# A minibinder against a Salinibacter ruber ECF sigma factor

The target, an ECF-subfamily RNA polymerase sigma-70 factor from Salinibacter ruber: MDSQDEASSAGDVLQVQTREDFSAVFRDLYAPLVRYARGLSSDGVSARDAVQEVFTSLWEDRSEIVVRSSLEALLYTMVRNRVLNANRNRKNRAENASPRDIEDQKGLGTTSADESVTAKHLRQRLSAWIDDLPPRRREAFILSRYHGLSHEEIAQVMDVSRRTASTHVMHALQDLRRQLDALRNEDDLP

The starting 66-residue minibinder: MSKFEEFEENKNDPEGIDEMLMELLLGPDPTEEDKKEFKEWLKSMSDKQKTLLLMMVISYFASLEQ

In silico complex, binder last:
């Protein structure tokens, strides 16, 4: 029996029962989930397909889904599993390691019409540092910062201990500090 | 208030800069040990490095919102 009184933010059931519930979750989480999936995927098409399949499953199975902690953590877990499975299938079918159209896909921080040149260069520099992180550190860092997942939620998504999730985040920060220290000074702006 | 506006209000306040970095880089519900490790990570970072890093982080995560 699922009720608001039995629910807590950390350990209770979150249900998506109505079209309005589903629409709100989709509106809030679709774009962030696609962005997360792109960071895991070698092509953007698989990323969007994975997220669409997750939302289809959420809707189709909504009466049976019991969320013990965070619906966000559940959706990120489902997306992660589908993207990694899709990556494995692509690797097995074709050993084309080099993605086509990288400049379109990787278009790092598309410049908005109003973004200053300095802000664009700063964004591009940090993006490059994040891209250079080892994959597990990068993933944990993005989950922590992008969707604000707690280290406990990251642990669930990545299937590691809470301590390992925290270590990944701190090691990512140490890697970023190394890059920051390698700058001669603030005059070495991008 | 945007993070850029918050930065402008805090750019001359070293404690405010540290707090913004922790908020933006450490994530929600940190344990006291996580906070302690993060503060050690900030140690010896110059004010200029902190300001540069904060601007980079704000610019980067603002672009992800689009």
């Amino acid at each position: 029996m699922d009720s608001q009184d039995e629910a807590s933010s950390a350990g209770d059931v979150l249900q998506v029962q109505t079209r309005e519930d589903f629409s709100a979750v989709f509106r809030d989480l679709y774009a962030p989930l696609v962005r997360y999936a792109r960071g895991l995927s070698s092509d953007g098409v698989s990323a969007r397909d994975a997220v669409q399949e997750v939302f289809t499953s959420l809707w189709e199975d909504r009466s049976e889904i019991v969320v013990r902690s965070s619906l966000e953590a559940l959706l990120y877990t489902m997306v992660r599993n589908r993207v990694l499975n899709a990556n494995r299938n692509r690797k097995n079918r074709a050993e084309n390691a080099s993605p086509r159209d990288i400049e379109d896909q990787k278009g790092l921080g598309t410049t908005s019409a109003d973004e200053s040149v300095t802000a664009k260069h700063l964004r591009q520099r940090l993006s490059a540092w994040i891209d250079d992180l080892p994959p597990r550190r990068r993933e944990a860092f993005i989950l922590s910062r992008y969707h604000g997942l707690s280290h406990e939620e990251i642990a669930q998504v990545m299937d590691v201990s809470r301590r390992t999730a925290s270590t990944h985040v701190m090691h990512a920060l140490q890697d970023l500090r190394r890059q920051l220290d390698a700058l001669r000074n603030e005059d070495d702006l991008p | 208030m945007s993070k850029f506006e918050e930065f402008e209000e805090n750019k001359n306040d070293p404690e405010g800069i540290d707090e913004m970095l922790m908020e933006l880089l450490l994530g929600p519900d940190p344990t006291e040990e996580d906070k302690k490790e993060f503060k050690e990570w900030l140690k010896s970072m110059s004010d200029k490095q902190k300001t540069l890093l904060l601007m980079m982080v704000i610019s980067y995560f603002a672009s992800l919102e689009q």

The site is largely helical. Binder helix 4 lies along target Leu122, Leu126 and Leu180 and ends near Arg35 and Tyr146. Helix 3 faces target Leu173 and Arg177, while helix 2 and the following loop reach the target's stretch from Phe141 to His151.

All structures and changes in binding described here come from computation, not measurement. Each design mutates the incumbent, the best binder so far, and is compared with it.

## Helix 4 and the end of helix 2

The first design has glutamine in place of Met55 and phenylalanine in place of Leu64. The pair is predicted to be tolerated, with no clear gain, so the starting design remains the incumbent. Gln55 only grazes target Leu122, against which methionine packs. Phe64 keeps the packing on target Tyr146 and adds Leu108, but gives up Arg35 and the backbone hydrogen bonds. The gains and losses may offset each other.

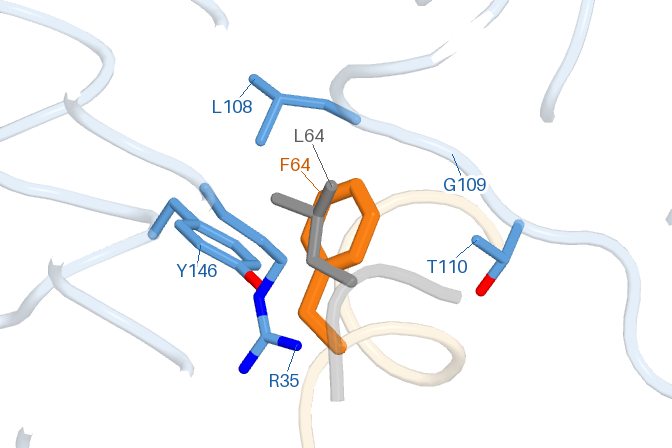
Phenylalanine in place of Leu64, with the old side chain gray, the new one orange, and target residues including Arg35, Leu108 and Tyr146 blue. These views use one predicted model apiece and draw its polar contacts as dashes; some don't hold up in repeat predictions, and the text doesn't count them.

Valine in place of Leu26, lysine in place of Leu52 and leucine in place of Met55 give a poorer predicted binder, which is set aside. Lys52 packs on target Leu122 and Leu183 and hydrogen-bonds to the Glu186 backbone, while Leu55 adds target Ala119. However, the pose shifts, residue 26 loses its backbone hydrogen bonds to target Ser144 and His151, and binder Pro28 leaves Gly148 and Leu149. The losses around helix 2 may outweigh the gains on helix 4.

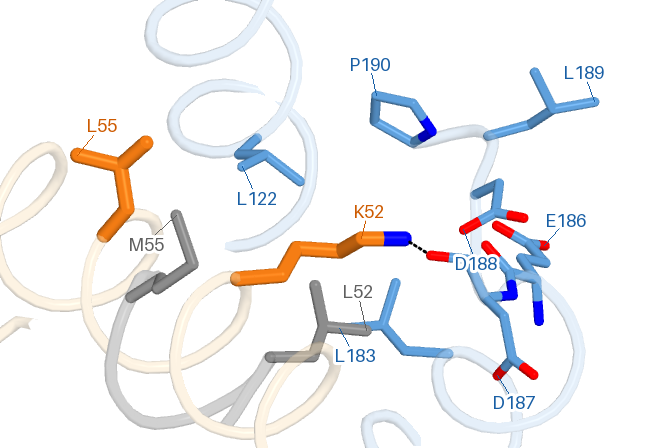
Lysine in place of Leu52 and leucine in place of Met55, with target Leu122, Leu183 and Glu186.

## Helices 2 and 3 and the loop between them

Asparagine in place of Asp34, with tyrosine in place of Lys48, is expected to reduce affinity sharply and is not kept. Asp34 forms a salt bridge with target Arg162, whereas neutral Asn34 rests on Met170 in a shifted pose. Tyr48 offers only a glancing contact with target Pro190. The missing charge pair may contribute, as may the partial release of the binder's Pro28 loop.

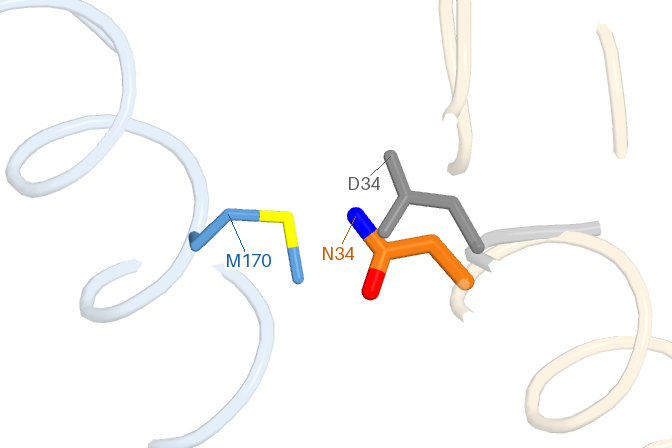
Asparagine in place of Asp34 near target Met170, with the old binder laid onto the new pose.

With aspartate in place of Leu26 and valine in place of Leu64, predicted binding is much poorer, and the incumbent stands. No reliable complex emerges, so only the old contacts can be read. The leucines make backbone hydrogen bonds at separate parts of the site, Leu26 to target Ser144 and His151, and Leu64 to Arg35 and Tyr146. Both replacements favor helices less than leucine and could disturb that geometry.

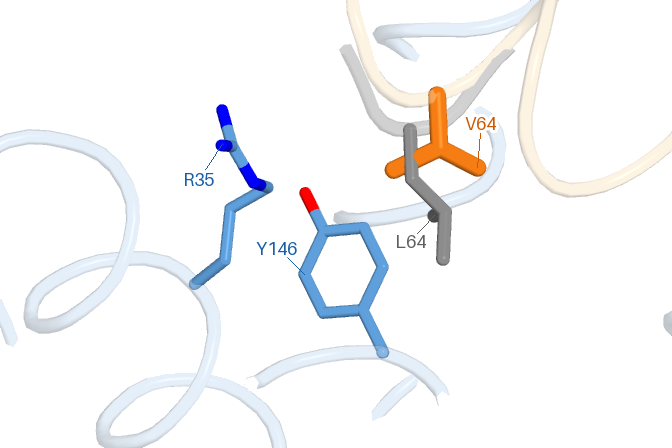
Valine in place of Leu64, with target Arg35 and Tyr146.

The next design carries asparagine in place of Trp41 and serine in place of Lys48. It is predicted to be severely damaging and is dropped. Its placement on the target is uncertain. Trp41 packs against target Leu173, Gln174 and Arg177 and hydrogen-bonds to the Leu173 backbone, while Lys48 has no stable partner. Removal of the broad indole ring is the likelier cause, though it is not tested alone.

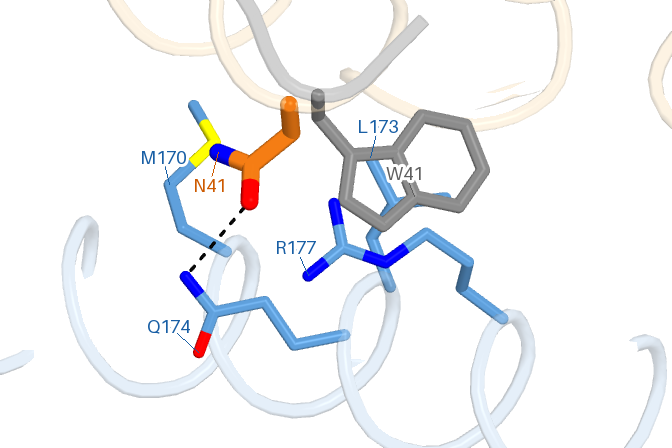
Asparagine in place of Trp41, with target Leu173, Gln174 and Arg177.

Aspartate in place of Glu23, asparagine in place of Pro28 and glutamate in place of Asp34 are together expected to reduce affinity, leaving the incumbent unchanged. Asp23 loses a faint contact with target Arg145, and Asn28 abandons proline's packing on Gly148, Leu149 and Ser150. Glu34 keeps its charge but not the salt bridge to target Arg162. Binder Trp41 also loses hydrogen bonds, suggesting that the disturbance spreads.

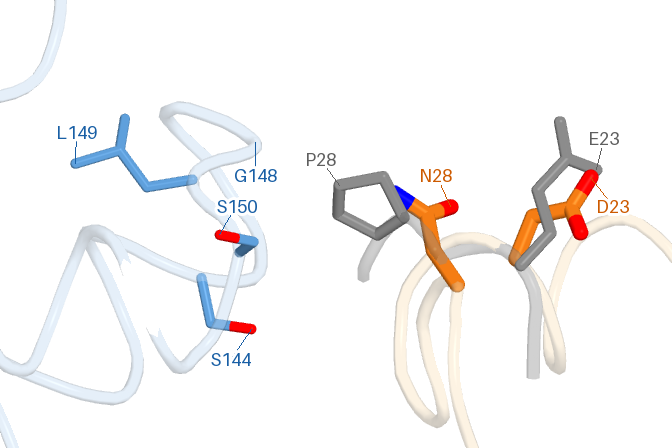
Asparagine in place of Pro28 and aspartate in place of Glu23, with target Ser144, Gly148, Leu149 and Ser150.

A design with asparagine in place of Asp29, phenylalanine in place of Leu42 and lysine in place of Phe61 is a far poorer predicted binder and goes no further. It has no dependable docking position. Of the original residues, only Phe61 engages the target consistently, at Phe141 and Arg145. Lysine would remove aromatic packing and bring positive charge near the arginine, although the other mutations could affect the binder's fold.

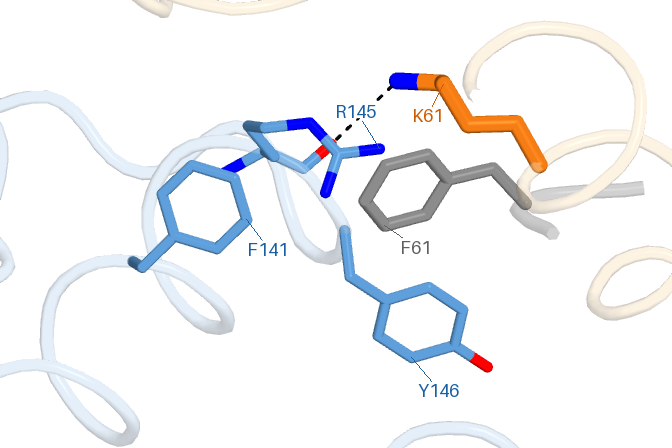
Lysine in place of Phe61, with target Phe141, Arg145 and Tyr146.

Isoleucine in place of Leu24, serine in place of Thr31 and leucine in place of Phe38 are predicted to be highly damaging, and none is retained. The complex is again too uncertain to inspect. In the incumbent, the Leu24 backbone hydrogen-bonds to target Arg145, Thr31 brushes Arg162 and Phe38 packs on Leu173. These mutations look conservative, but a smaller residue at 38 or different branching at 24 could spoil a close fit.

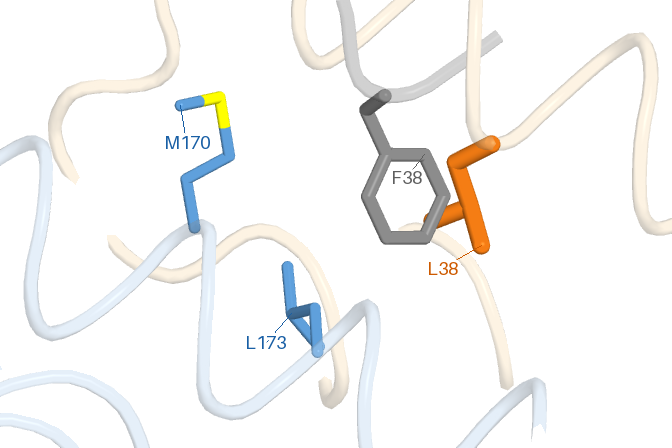
Leucine in place of Phe38, with target Met170 and Leu173.

## The C-terminus, the loop before helix 4 and the face between

Histidine in place of Leu64 and aspartate in place of Glu65 leave predicted affinity about the same, so the incumbent stays. His64 packs on and hydrogen-bonds to target Tyr146 but lets go of Arg35, and Asp65 loses glutamate's marginal contact with that arginine. As with phenylalanine, a ring at 64 appears able to preserve the tyrosine contact.

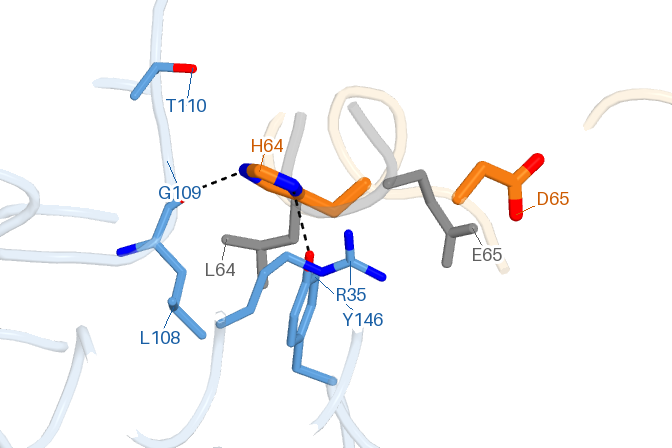
Histidine in place of Leu64 and aspartate in place of Glu65, with target Arg35, Leu108 and Tyr146.

Valine in place of Ile17, together with phenylalanine in place of Met45, is expected to enhance affinity greatly. This design becomes the incumbent. Met45 packs on target Arg177 and Leu180, whereas Phe45 lies against Leu180, Arg184 and Leu189, whose nonpolar atoms suit a flat ring. The pose shifts, giving binder Glu37 a salt bridge to target Arg177 and the backbones of Leu25 and Leu26 hydrogen bonds to Arg145. Residue 17 has no lasting target contact, so Phe45 is the likelier source of the gain, though the two are never separated.

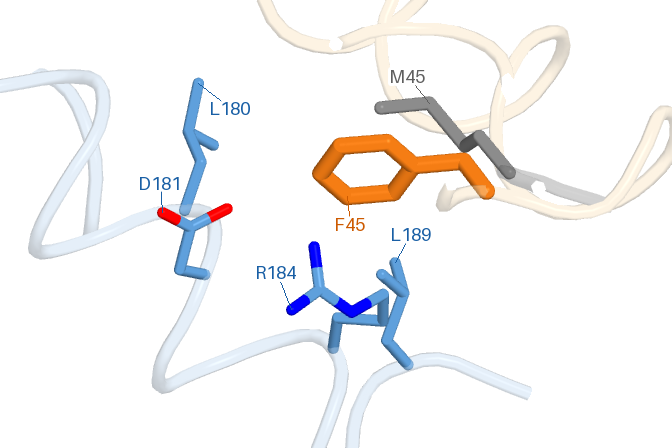
Phenylalanine in place of Met45, with target Leu180, Arg184 and Leu189 and the old binder laid onto the new pose.

Isoleucine in place of Glu37 and arginine in place of Met56 make a much poorer predicted binder, which is discarded. No credible pose is found. Isoleucine cannot maintain the salt bridge to target Arg177, and arginine would put a charge where methionine packs against target Leu122 and Leu126. Either could account for the loss.

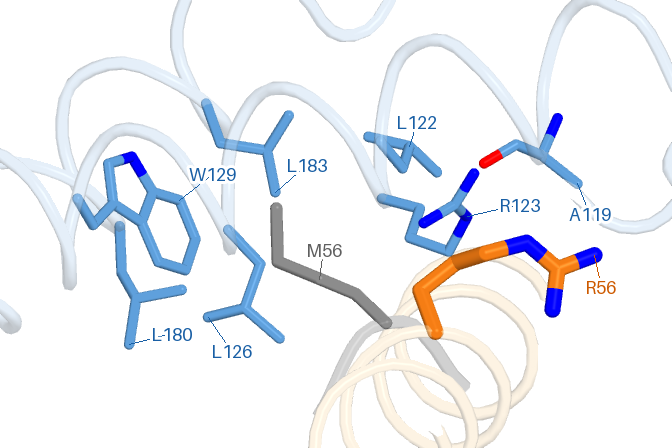
Arginine in place of Met56, with target Leu122, Leu126 and Trp129.

Phenylalanine in place of Ala62, alanine in place of Glu65 and lysine in place of Gln66 are expected to reduce affinity substantially, and the incumbent holds. Glu65 salt-bridges to target Arg35 and both packs on and hydrogen-bonds to Tyr146, while alanine scarcely reaches either. Residue 66 loses its backbone hydrogen bond to target Arg38, and Phe62 finds no partner. The tail apparently needs its polar attachments.

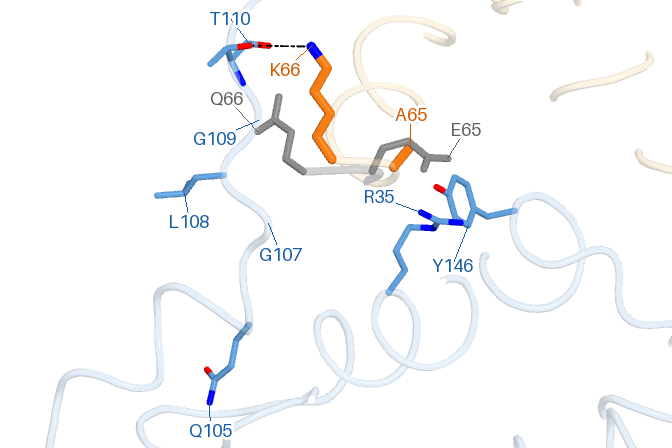
Lysine in place of Gln66 and alanine in place of Glu65, with target Arg35, Gly107, Gly109, Thr110 and Tyr146.

The combination of glutamine in place of Phe45 and tyrosine in place of Met56 is predicted to be very damaging and is not carried forward. Gln45 exchanges the ring's packing for a hydrogen bond to target Asp181. Tyr56 leaves target Leu122 and lies along Arg123, Leu126, Ser127 and Ile130, hydrogen-bonding to the Leu126 backbone. The pose shifts, and the new contacts seem not to repay the lost packing.

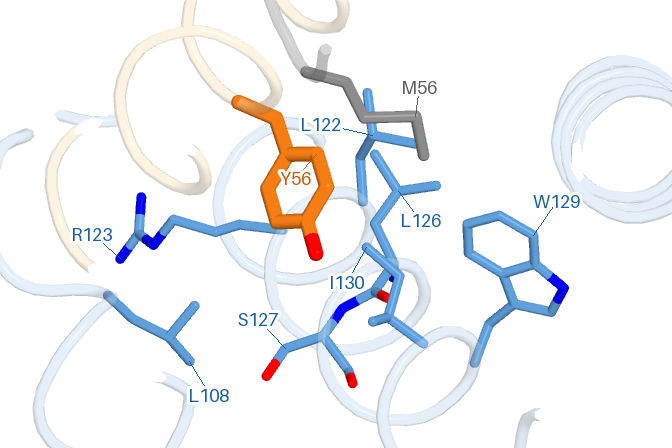
Tyrosine in place of Met56, with target Leu122, Arg123, Leu126, Ser127 and Ile130.

## The edges of the interface

Tyrosine in place of Leu24 and aspartate in place of Glu65 yield a better predicted binder, which takes over as incumbent. Tyr24, like leucine, only skims target Arg145. Asp65 keeps a hydrogen bond to target Tyr146 and swaps the Arg35 salt bridge for a backbone hydrogen bond. Binder Leu64 gains a backbone hydrogen bond to Tyr146, and Leu52 packs on target Leu122. The tail may sit better, but the contacts do not show which mutation helps.

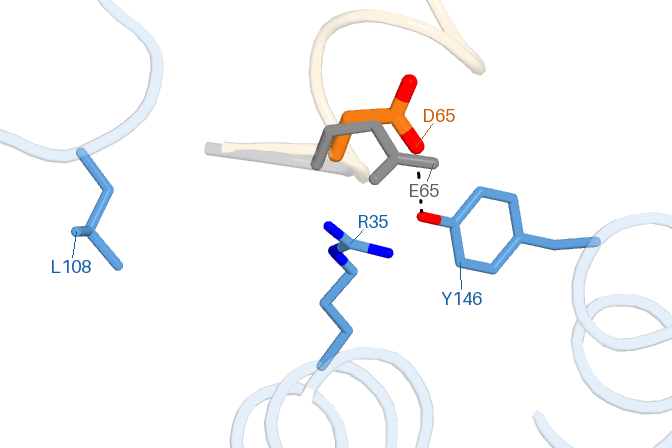
Aspartate in place of Glu65, with target Arg35, Leu108 and Tyr146.

With glutamate in place of Phe45 and methionine in place of Leu64, expected affinity falls steeply, so neither is adopted. Glu45 forms a salt bridge with target Arg184, but sits near the like charge of Asp181 and gives up the ring's packing as the pose shifts. Met64 still packs on target Tyr146 and adds Ile142. Together with the glutamine design, this suggests that 45 prefers a nonpolar side chain.

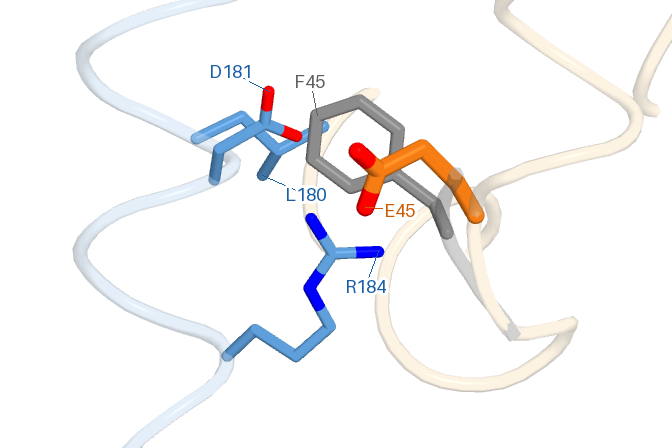
Glutamate in place of Phe45, with target Leu180, Asp181 and Arg184 and the old binder laid onto the new pose.

Glutamine in place of Glu37, with aspartate in place of Ser63, is predicted to be strongly damaging, and the incumbent is retained. Asp63 gains packing and a salt bridge with target Arg123, but Gln37 loses the salt bridge to Arg177. Both designs that neutralize residue 37 fare much worse, which points to a role for its charge, although each carries another mutation.

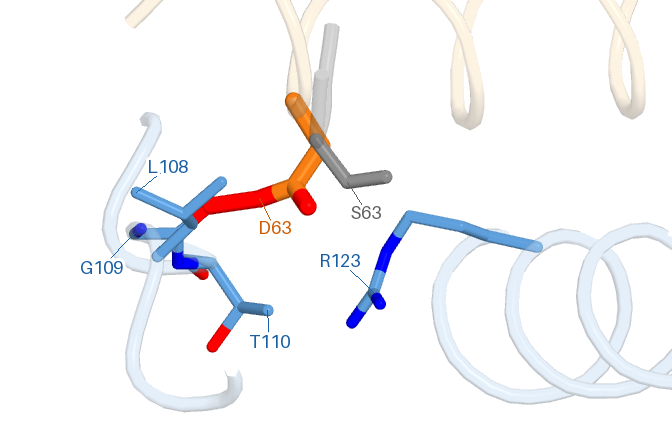
Aspartate in place of Ser63, with target Arg123 and Leu108 to Thr110.

Valine in place of Leu26, alanine in place of Pro30 and lysine in place of Leu52 are predicted to be advantageous, and this design becomes the incumbent. Val26 trades a backbone hydrogen bond to target Arg145 for packing on Leu173, while the backbones of binder Glu23 and Tyr24 take up Arg145. Ala30 adds a contact with target Met170. Lys52 lays its carbon chain along target Leu122, Leu183 and Leu189, salt-bridges to Glu186 and hydrogen-bonds to the Asp187 backbone, despite the nearby positive charge of Arg125. Val26 and Lys52 also appear in an earlier, poorer design, so their value probably depends on the pose or the accompanying mutations.

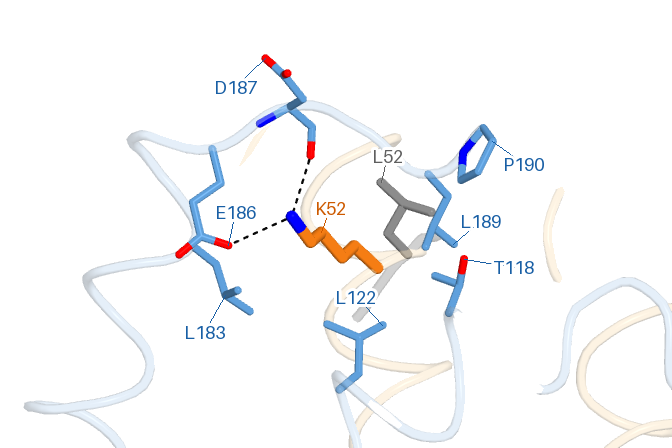
Lysine in place of Leu52, with target Leu122, Leu183, Glu186, Asp187 and Leu189.

## What the target asks of a binder

The best design overall is this last incumbent, a far better predicted binder than the start, with a confidently modelled interface: MSKFEEFEENKNDPEGVDEMLMEYLVGPDATEEDKKEFKEWLKSFSDKQKTKLLMMVISYFASLDQ

It carries Val17, Tyr24, Val26, Ala30, Phe45, Lys52 and Asp65.

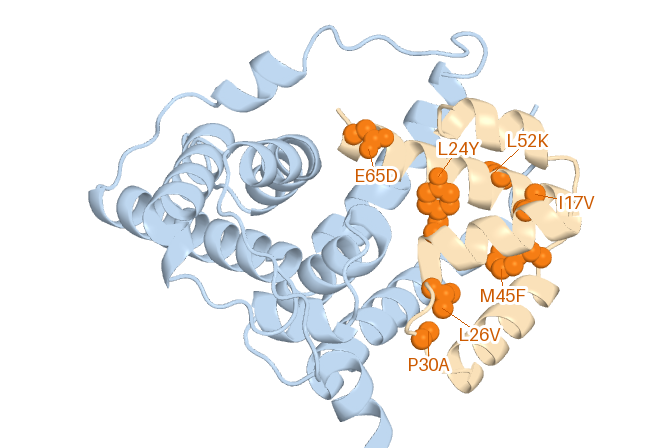
The whole final complex, with the target pale blue, the binder pale orange and side chains that differ from the start as orange spheres.

The predictions favor a nonpolar face on helix 4, with binder Leu53, Met56 and Tyr60 covering the patch formed by target Leu122, Leu126, Ile130, Leu180 and Leu183. They also favor aromatic residues at binder positions 38, 41, 45 and 61, against target Leu173, Arg177, Arg184 and Arg145 respectively. Arginine offers a packing surface here as well as a charge.

Around that core, the preferred pattern is an acid at 37 for target Arg177, a backbone near 23 and 24 free to bond with Arg145, and an acidic residue at 65 beside Arg35 and Tyr146. Lysine at 52 suits the later pose, where it spans the target's leucines and reaches Glu186. Position 64 accepts leucine or a ring against target Tyr146.

The predictions argue against polar replacements at 41, 45 and 61, arginine or tyrosine at 56, a neutral residue at 37, and stripping the tail of its polar contacts. A new salt bridge does not rescue designs that give up established packing or the Arg177 charge pair. Because every design changes several residues, these preferences are inferences from combinations.